Designing a nanobody against thioredoxin

Thioredoxin, a small redox protein, poses a problem of mixed chemistry. At this site an exposed tryptophan lies among aliphatic side chains, polar residues and stretches of open backbone, so a binder has to cover greasy surface while making up for the water it strips from polar groups. All structures here were computed rather than measured, as was every verdict on whether a change helped, harmed or preserved binding.

The target sequence was: MLLKTQSMPIEIVKIHSAEEFKQLKSDYSEKILIIDFWAVWCSPCMMFAPVFEKLQKELYKEFIFVKVNVDEVGAIAQEYRITGIPTTLFIKNDKVIHKVVGAVNEDHLRRVLEKLRSFT

The starting nanobody was: QVQLQESGGGLVAAGGSLRLSCAASGNDSIFPLGGWYRQAPGKERELVASILGRALTDYADSVKGRFTISRDNAKNTVYLAMASLKPEDTAVYYCAAGNASAGFITQINEDEYEYWGQGTQVTVSS

A model of the two together, with the target as the first chain:
């Protein structure tokens, strides 16, 4: 039981189905999943993407960075009642522990992550 | 150059169903934002439902659970399925389309809809 260890993903995890997402949450239930909800027609999402990518490259050993295209996997967006994009959800133990609506800059996202490190 | 054409309106008995269609044509007529508005005589035009992309939807409280907005990108058409119709749903229904500047369906103002149909009458009799 306590010997089960999952290595942290090195890359952003791209979700293509509700089943994949459920499995990811199960595999990394005790980690903070940082989920970017986006779509190809969303200009603010394109502006946010470099920020998300930069932080993933720096922090992938600590957090799991995930992208969900709402047009590809609309069921996930509906489950979390996503009504606008980009939206960043923070999930731990299958619970939403924080939500950021809109494209935010790097400093803002870093402040959120710092706050969440102390949350638990 | 972009034209939106509603169809599917008509007279229906209370409790009945209708499906409205909004077909878009013309150059550059594919838009992420779609919507349905309605206007009853003597009232202001009101939002009924909106769709952003394929999955982000919002509804007026008065129609939640009874109306469903959807789209078929292959036909470049947005739909409004209306069930459990009531006399108070009687109105001219307008489809609308546009680009979304912010990607947030709950913050979409009427001004975001650049193109509008001419309207289709829905009459619900008791």
């Amino acid at each position: 039981m306590l010997l089960k260890t999952q290595s942290m993903p090195i890359e952003i995890v791209k979700i293509h189905s509700a089943e994949e997402f459920k499995q990811l949450k199960s595999d990394y239930s005790e980690k903070i999943l940082i989920i970017d909800f986006w779509a190809v027609w969303c200009s603010p999402c394109m502006m946010f993407a470099p920020v998300f990518e930069k932080l993933q490259k720096e922090l992938y050993k600590e957090f799991i960075f995930v992208k969900v295209n709402v047009d590809e996997v609309g069921a996930i967006a509906q489950e979390y009642r996503i009504t606008g994009i980009p939206t960043t959800l923070f999930i731990k133990n299958d619970k939403v522990i924080h939500k950021v609506v809109g494209a935010v800059n790097e400093d803002h996202l870093r402040r959120v992550l710092e706050k969440l490190r102390s949350f638990t | 150059q972009v034209q939106l054409q509603e169809s599917g309106g008509g007279l229906v008995a209370a409790g009945g169903s209708l499906r409205l269609s909004c077909a878009a044509s013309g150059n550059d007529s594919i838009f992420p934002l779609g919507g349905w508005y309605r206007q009853a005589p003597g009232k202001e035009r009101e939002l009924v439902a909106s769709i952003l992309g394929r999955a982000l939807t919002d509804y007026a409280d008065s129609v939640k659970g009874r109306f469903t907005i959807s789209r078929d990108n292959a036909k470049n058409t947005v739909y409004l399925a209306m069930a459990s119709l009531k006399p108070e749903d009687t109105a001219v229904y307008y489809c609308a389309a546009g680009n979304a500047s912010a990607g947030f369906i709950t913050q979409i103002n009427e001004d975001e809809y650049e193109y509008w149909g001419q309207g289709t009458q829905v009459t619900v009799s008791s």

Residues are numbered sequentially along each chain, without an antibody numbering scheme. Every substitution was in the binder, and each trial was made from and compared with the best design so far.

Trial 1 combined P32D in CDR1 with R54Y and A55S in CDR2. P32 had rested on target W41 and A55 on target G74, while R54 had packed against and hydrogen-bonded to target D71. The prediction was reduced binding, and the starting design stayed. The variant could not be placed reliably, so the cause was unclear, though a carboxylate may have been a poor neighbor for the tryptophan.

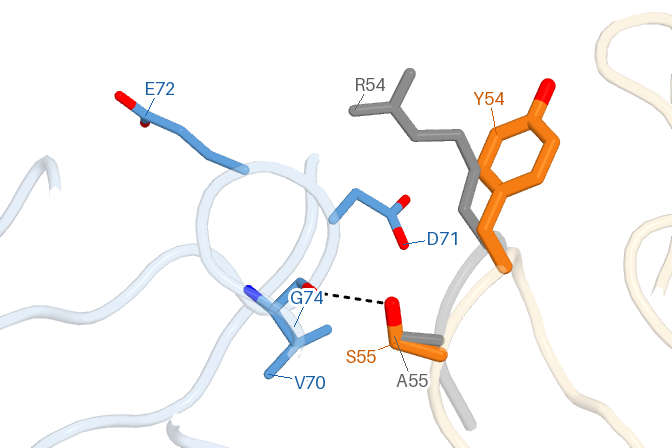
A55S and R54Y near target V70, D71, E72 and G74, with old side chains gray, new ones orange and target residues blue. Only one of the repeated predictions is pictured each time, with dashes for its possible hydrogen bonds; the discussion ignores those that don't recur across predictions.

Trial 2 made G53D, R54Y and L56V, all in CDR2. G53 had grazed target W41 and D71, R54 had held D71, and L56 had lain against target V70 and I82. The binder bearing these substitutions was predicted to engage the target less tightly than the starting design and was dropped. No dependable pose emerged. Valine may have lacked leucine's reach, but its effect could not be separated from the others.

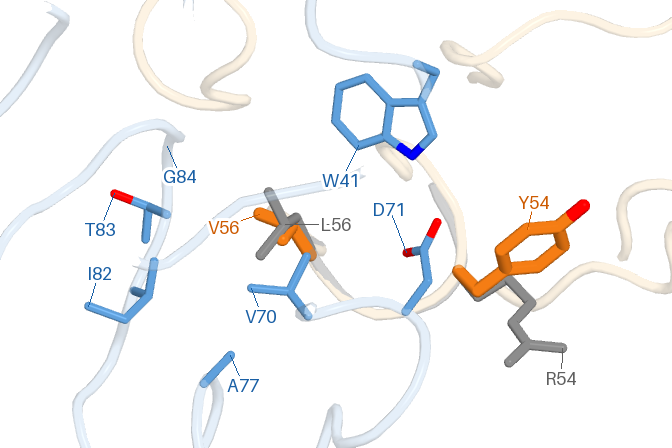
L56V and R54Y, laid onto the earlier pose, near target V70, D71 and I82.

Trial 3 joined G53D and L56R to G103S and I105D in CDR3. G53 had sat beside target W41 and D71, and L56 on V70 and I82. Binder G103 and I105 had paired backbone to backbone with target I85 and T83, respectively. The set was computed to be unfavorable for binding and was discarded. The model gave no trustworthy placement, but exchanging two hydrophobic contact residues for charged ones was a plausible cost.

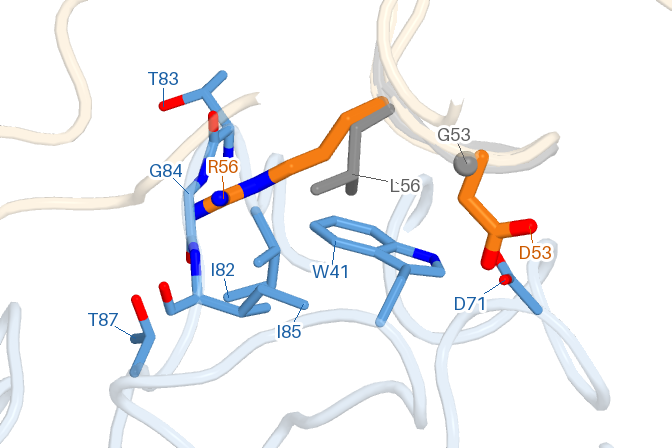
L56R and G53D, laid onto the earlier pose, near target W41, D71 and I82.

Trial 4 introduced P32W, L52F, G53Y and F104I. The first three positions had bordered target W41, and F104 had covered target G84, I85, P86, V101 and G102. The predicted call was weaker binding, so none was kept. The pose was uncertain. Three larger rings may have crowded W41, and isoleucine may have covered less of the phenylalanine's patch.

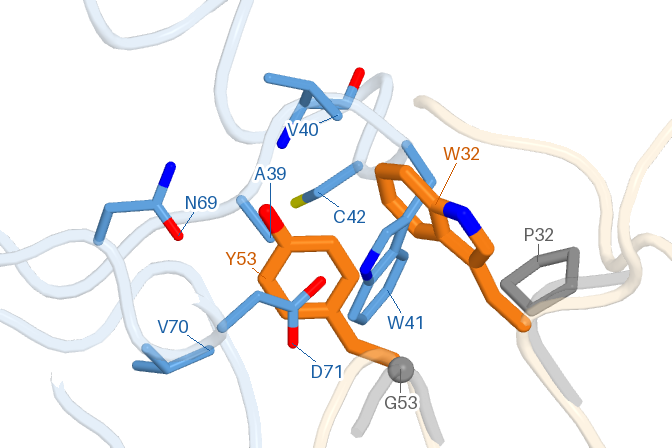
P32W and G53Y, laid onto the earlier pose, near target V40, W41 and D71.

Trial 5 tested P32I, G53D and R54K. P32 had touched target W41, R54 had bonded to target D71, and G53 had lightly met both. This binder was expected to hold the target less tightly than the starting design, which remained in place. No reliable contacts were available to explain it. G53D had now appeared in several losses, though never alone.

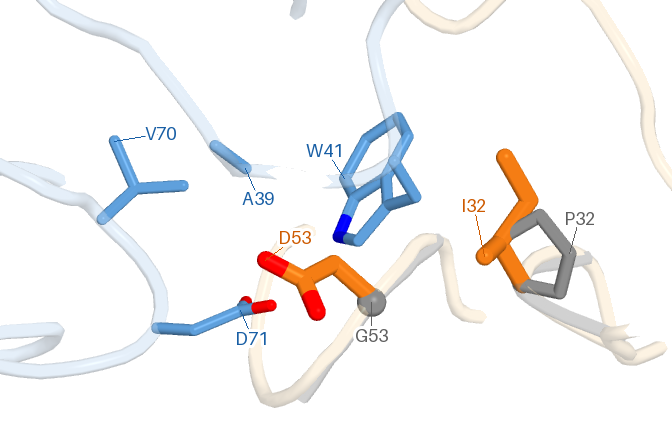
P32I and G53D, laid onto the earlier pose, near target W41, V70 and D71.

Trial 6 made the single substitution L52G, removing a CDR2 side chain that had leaned on target W41. It was unfavorable for predicted binding and was rejected. The variant found no convincing pose. The leucine probably supplied useful hydrophobic cover for the tryptophan, although glycine could also have loosened the loop.

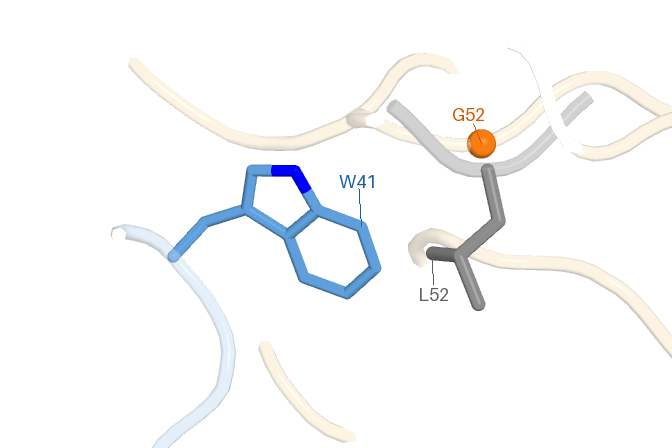
L52G, laid onto the earlier pose, beside target W41.

Trial 7 examined R54T alone. The arginine had packed against target D71, bonding to it through its own backbone and also reaching the backbone of D71. The prediction was enhanced binding, and this became the best design so far. T54 retained the bond from its backbone and offered its hydroxyl to D71. A short polar side chain may have secured the aspartate with less loss of freedom than a long, flexible arginine.

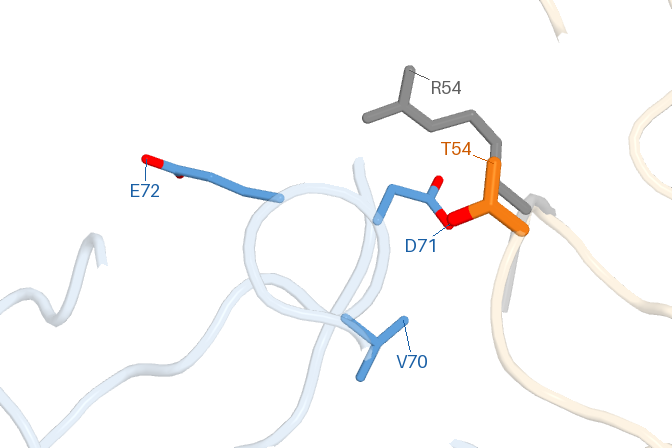
R54T beside target V70, D71 and E72.

Trial 8 combined P32H, F104Y and I108D. P32 had lain on target W41 and F104 on target G84, I85, V101 and G102, while I108 in CDR3 had lacked a steady partner. The resulting binder was predicted to engage more tightly than the best design so far, and all three were carried forward. H32 and Y104 kept their predecessors' contacts, and D108 packed against and hydrogen-bonded to target T83.

The pose also shifted. Binder T54 settled against target D71, the backbone of A55 bonded to target Q78, and L56 exchanged target I85 for A77. The backbone bonds from binder G103 and I105 to target I85 and T83 were lost. The new polar contacts may have outweighed those losses, but no single substitution could be credited.

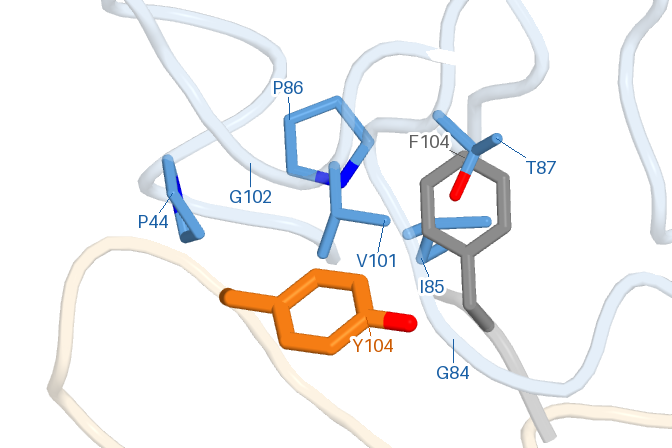
F104Y, with the old binder laid onto the new pose, among target G84, I85, V101 and G102.

Trial 9 trimmed CDR3 with A102G and T106S. Binder A102 had brushed target P44, and T106 had hydrogen-bonded to the backbone of target T83. The pair was modelled as favorable for binding and was retained. Binder G102 still only skimmed P44, S106 made glancing contact with target T83 and G84, and binder D108 lost its packing against T83. These contacts did not explain the gain.

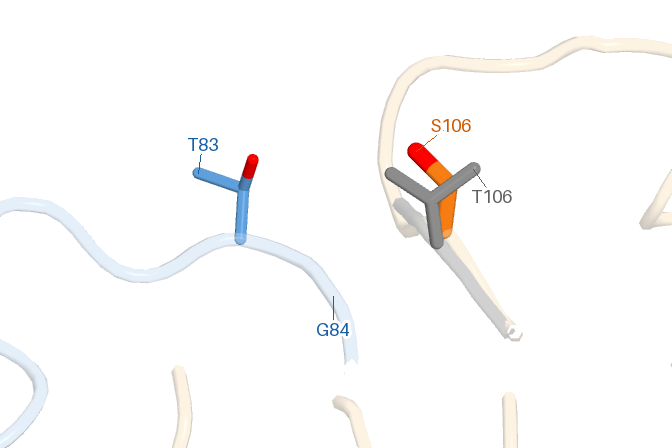
T106S beside target T83 and G84.

Trial 10 made L56W, G103T, Y104F and I105V. L56 had touched target A77 and I82, and Y104 the patch around target I85 and V101. By now binder G103 was pairing with the backbone of target A103, and I105 with that of target I85 while resting on P44. The call was a large drop in predicted binding, and the set was discarded. No credible pose remained. Tryptophan's bulk, the lost tyrosine hydroxyl or the two changes at backbone-pairing positions could each have contributed.

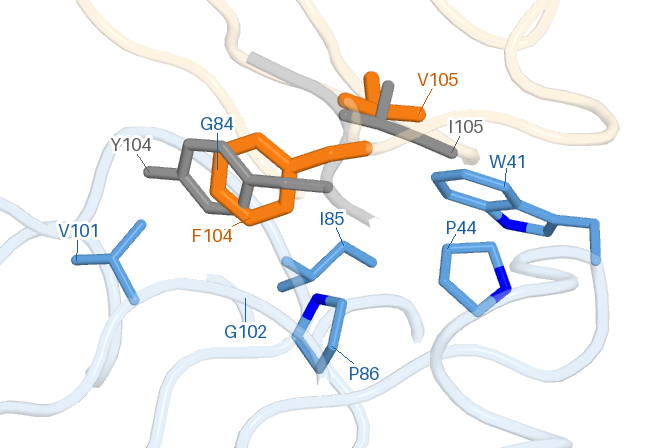
Y104F and I105V near target W41, P44, I85 and V101.

Trial 11 paired A55L with G103D. A55 had been only loosely in touch with target V70, D71, G74 and Q78, and binder G103 had bonded to the backbone of target A103. The binder bearing both was expected to engage more tightly than the best design so far and replaced it. L55 packed against target D71, E72 and G74 and bonded through its backbone to Q78, although binder T54 stopped packing against D71. D103 preserved the backbone pairing. Leucine filling spare room was a likely explanation, but it was not tested alone.

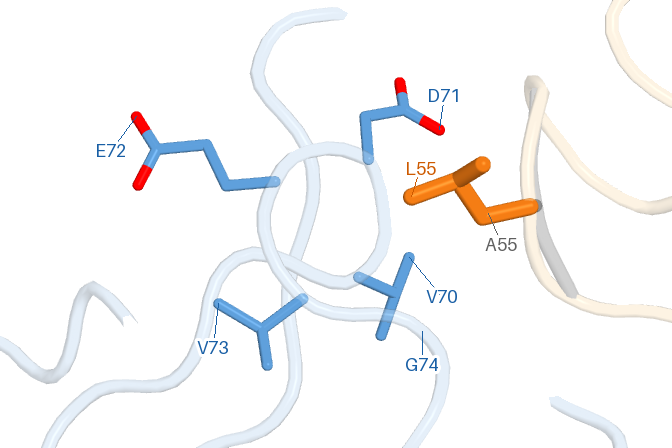
A55L beside target D71, E72 and G74.

Trial 12 introduced L56F, T57V and I105H. L56 had contacted target I82, and T57 had hydrogen-bonded to target Q78. I105 had sat against target W41, C42 and P44 while pairing with the I85 backbone. The combination was computed to be strongly unfavorable for binding and was dropped. Its pose could not be trusted. Valine lacked the threonine hydroxyl, and the two rings may have fitted badly in spaces suited to aliphatic chains.

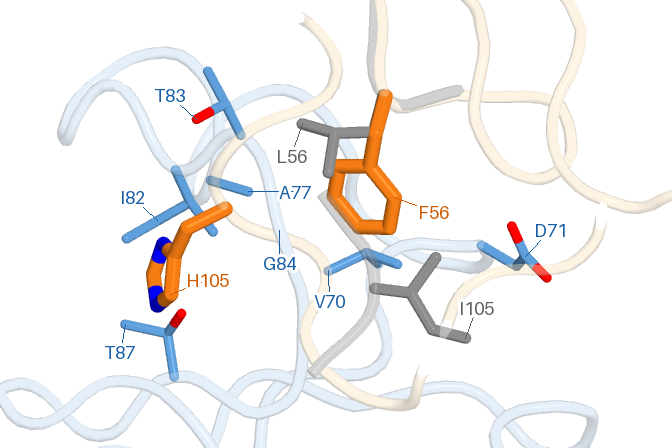
L56F and I105H, laid onto the earlier pose, near target V70, A77, I82 and G84.

Trial 13 combined F31I, T54K, D58N and E112S. F31 in CDR1 and E112 in CDR3 had made no lasting target contact, T54 had hydrogen-bonded to target D71, and D58 in CDR2 had grazed target T83. The prediction was stronger binding, and all four were kept. K54 held the backbone bond to D71 and packed against it, while the other three gained no contacts. Binder L56 traded target I82 for Q78, and I105 added packing against target I85.

Lysine's positive charge may have suited the aspartate. However, threonine had earlier beaten arginine here, and lysine had been part of the loss in trial 5, so charge alone was not a sufficient explanation.

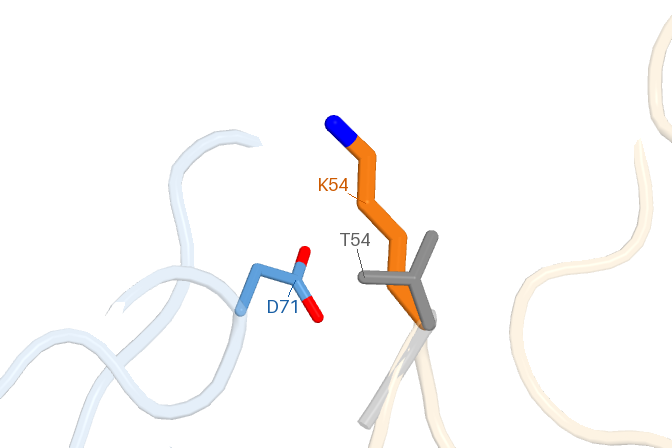
T54K beside target D71.

Trial 14 tested G53N alone, at the glycine that had just reached target W41 and D71. This binder was predicted to engage far less tightly than the best design so far, and glycine stayed. N53 packed against both residues and hydrogen-bonded to D71, and binder A100 picked up target C42. But binder K54 lost both its backbone bond and its packing with D71, and L52 lost target G84. A side chain here apparently displaced contacts worth more than those it added, which also fitted the losses involving aspartate and tyrosine at this position.

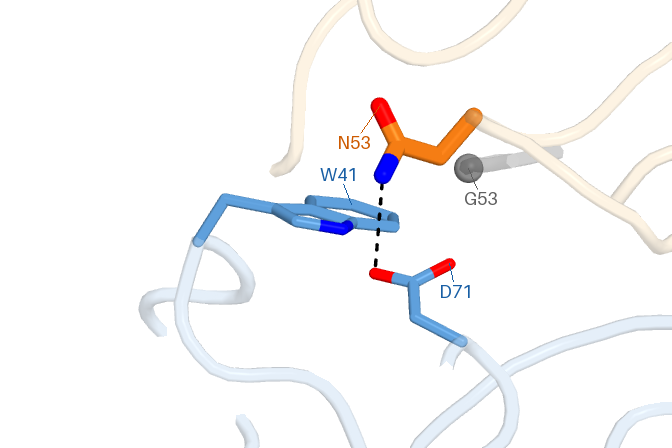
G53N beside target W41 and D71.

Trial 15 made H32P, L55A, Y104F and Q107G. H32 had lain on target W41, L55 on target D71 and G74, and Y104 across target G84, I85, P86, V101 and G102. Q107 in CDR3 had packed against target T83 and paired with its backbone. The set was highly unfavorable for predicted binding and was rejected.

P32 still touched W41, but F104 no longer reached P86. A55 and G107 offered only backbone bonds, to target Q78 and T83. Binder L52 lost target G84 and L56 lost target A77 and Q78, while S106 gained a bond to the T83 backbone. Hydrogen bonds seemingly could not make up for such a widespread loss of packing.

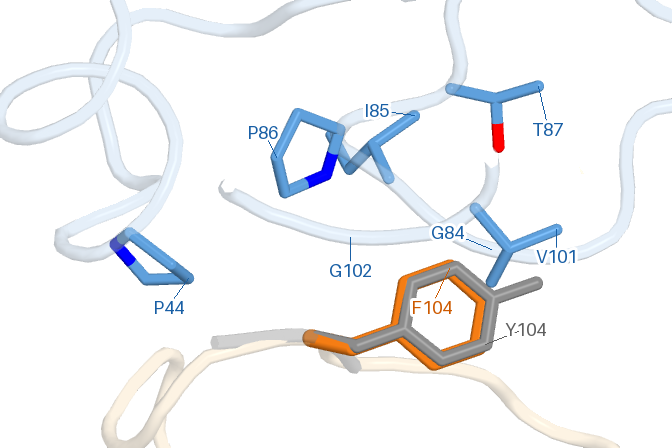
Y104F among target G84, I85, P86, V101 and G102.

Trial 16 examined T57R, at a CDR2 residue whose backbone had bonded to target Q78. Predicted binding was about unchanged, and threonine was kept. R57 made only faint contact with Q78, suggesting that the bond was dispensable or that its loss was offset in some way the contacts did not show.

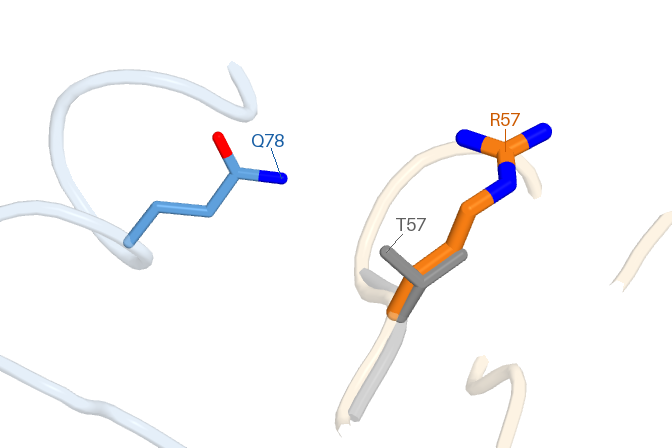
T57R beside target Q78.

Trial 17 paired I30G in CDR1 with A100M in CDR3. I30 had made no consistent target contact, and A100 had rested on target P44. The binder bearing both was modelled to engage about as tightly as the best design so far and was not adopted. M100 reached target C42 as well as P44, and binder L55 gained target E72, but I105 lost its packing against target I85. The gains and the loss may have cancelled.

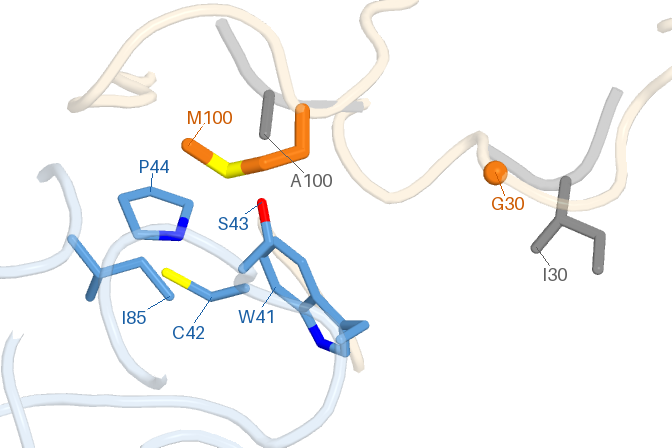
A100M and I30G with target W41, C42, P44 and I85.

The best design overall came from trial 13 and was predicted to bind far better than the start, with a confidently modelled interface. Relative to the starting nanobody it carried F31I, P32H, R54K, A55L, D58N, A102G, G103D, F104Y, T106S, I108D and E112S.

Its sequence was: QVQLQESGGGLVAAGGSLRLSCAASGNDSIIHLGGWYRQAPGKERELVASILGKLLTNYADSVKGRFTISRDNAKNTVYLAMASLKPEDTAVYYCAAGNASGDYISQDNEDSYEYWGQGTQVTVSS

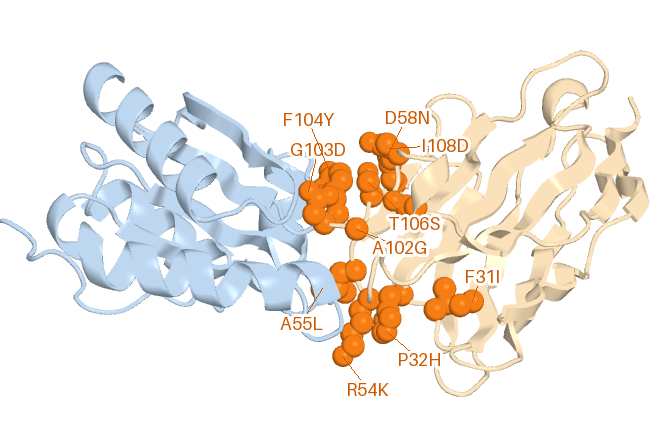
The final complex, with the target pale blue, the binder pale orange and side chains that differ from the start as orange spheres.

The predictions favored covering target W41 with binder H32, L52 and I105, a modest ring and two aliphatic chains. In CDR2 they favored glycine at 53, followed by a residue such as threonine or lysine whose backbone could bond to target D71. Leucines at 55 and 56 supplied packing along target V70, D71, G74, A77 and Q78. In CDR3 they favored tyrosine at 104 over the patch around target I85 and V101, aspartate at 108 against target T83, and backbone pairing from binder 103, 105 and 107 to target A103, I85 and T83. Binder positions 30, 57 and 100 tolerated change without predicted gain.

Most of these preferences rested on grouped substitutions, as did the warnings against rings or charges at binder 56 and 105 and against returning to phenylalanine at 104. The clearest things to avoid, each predicted from a single substitution, were stripping the side chain from binder L52 and adding one at G53, even one that made a new hydrogen bond.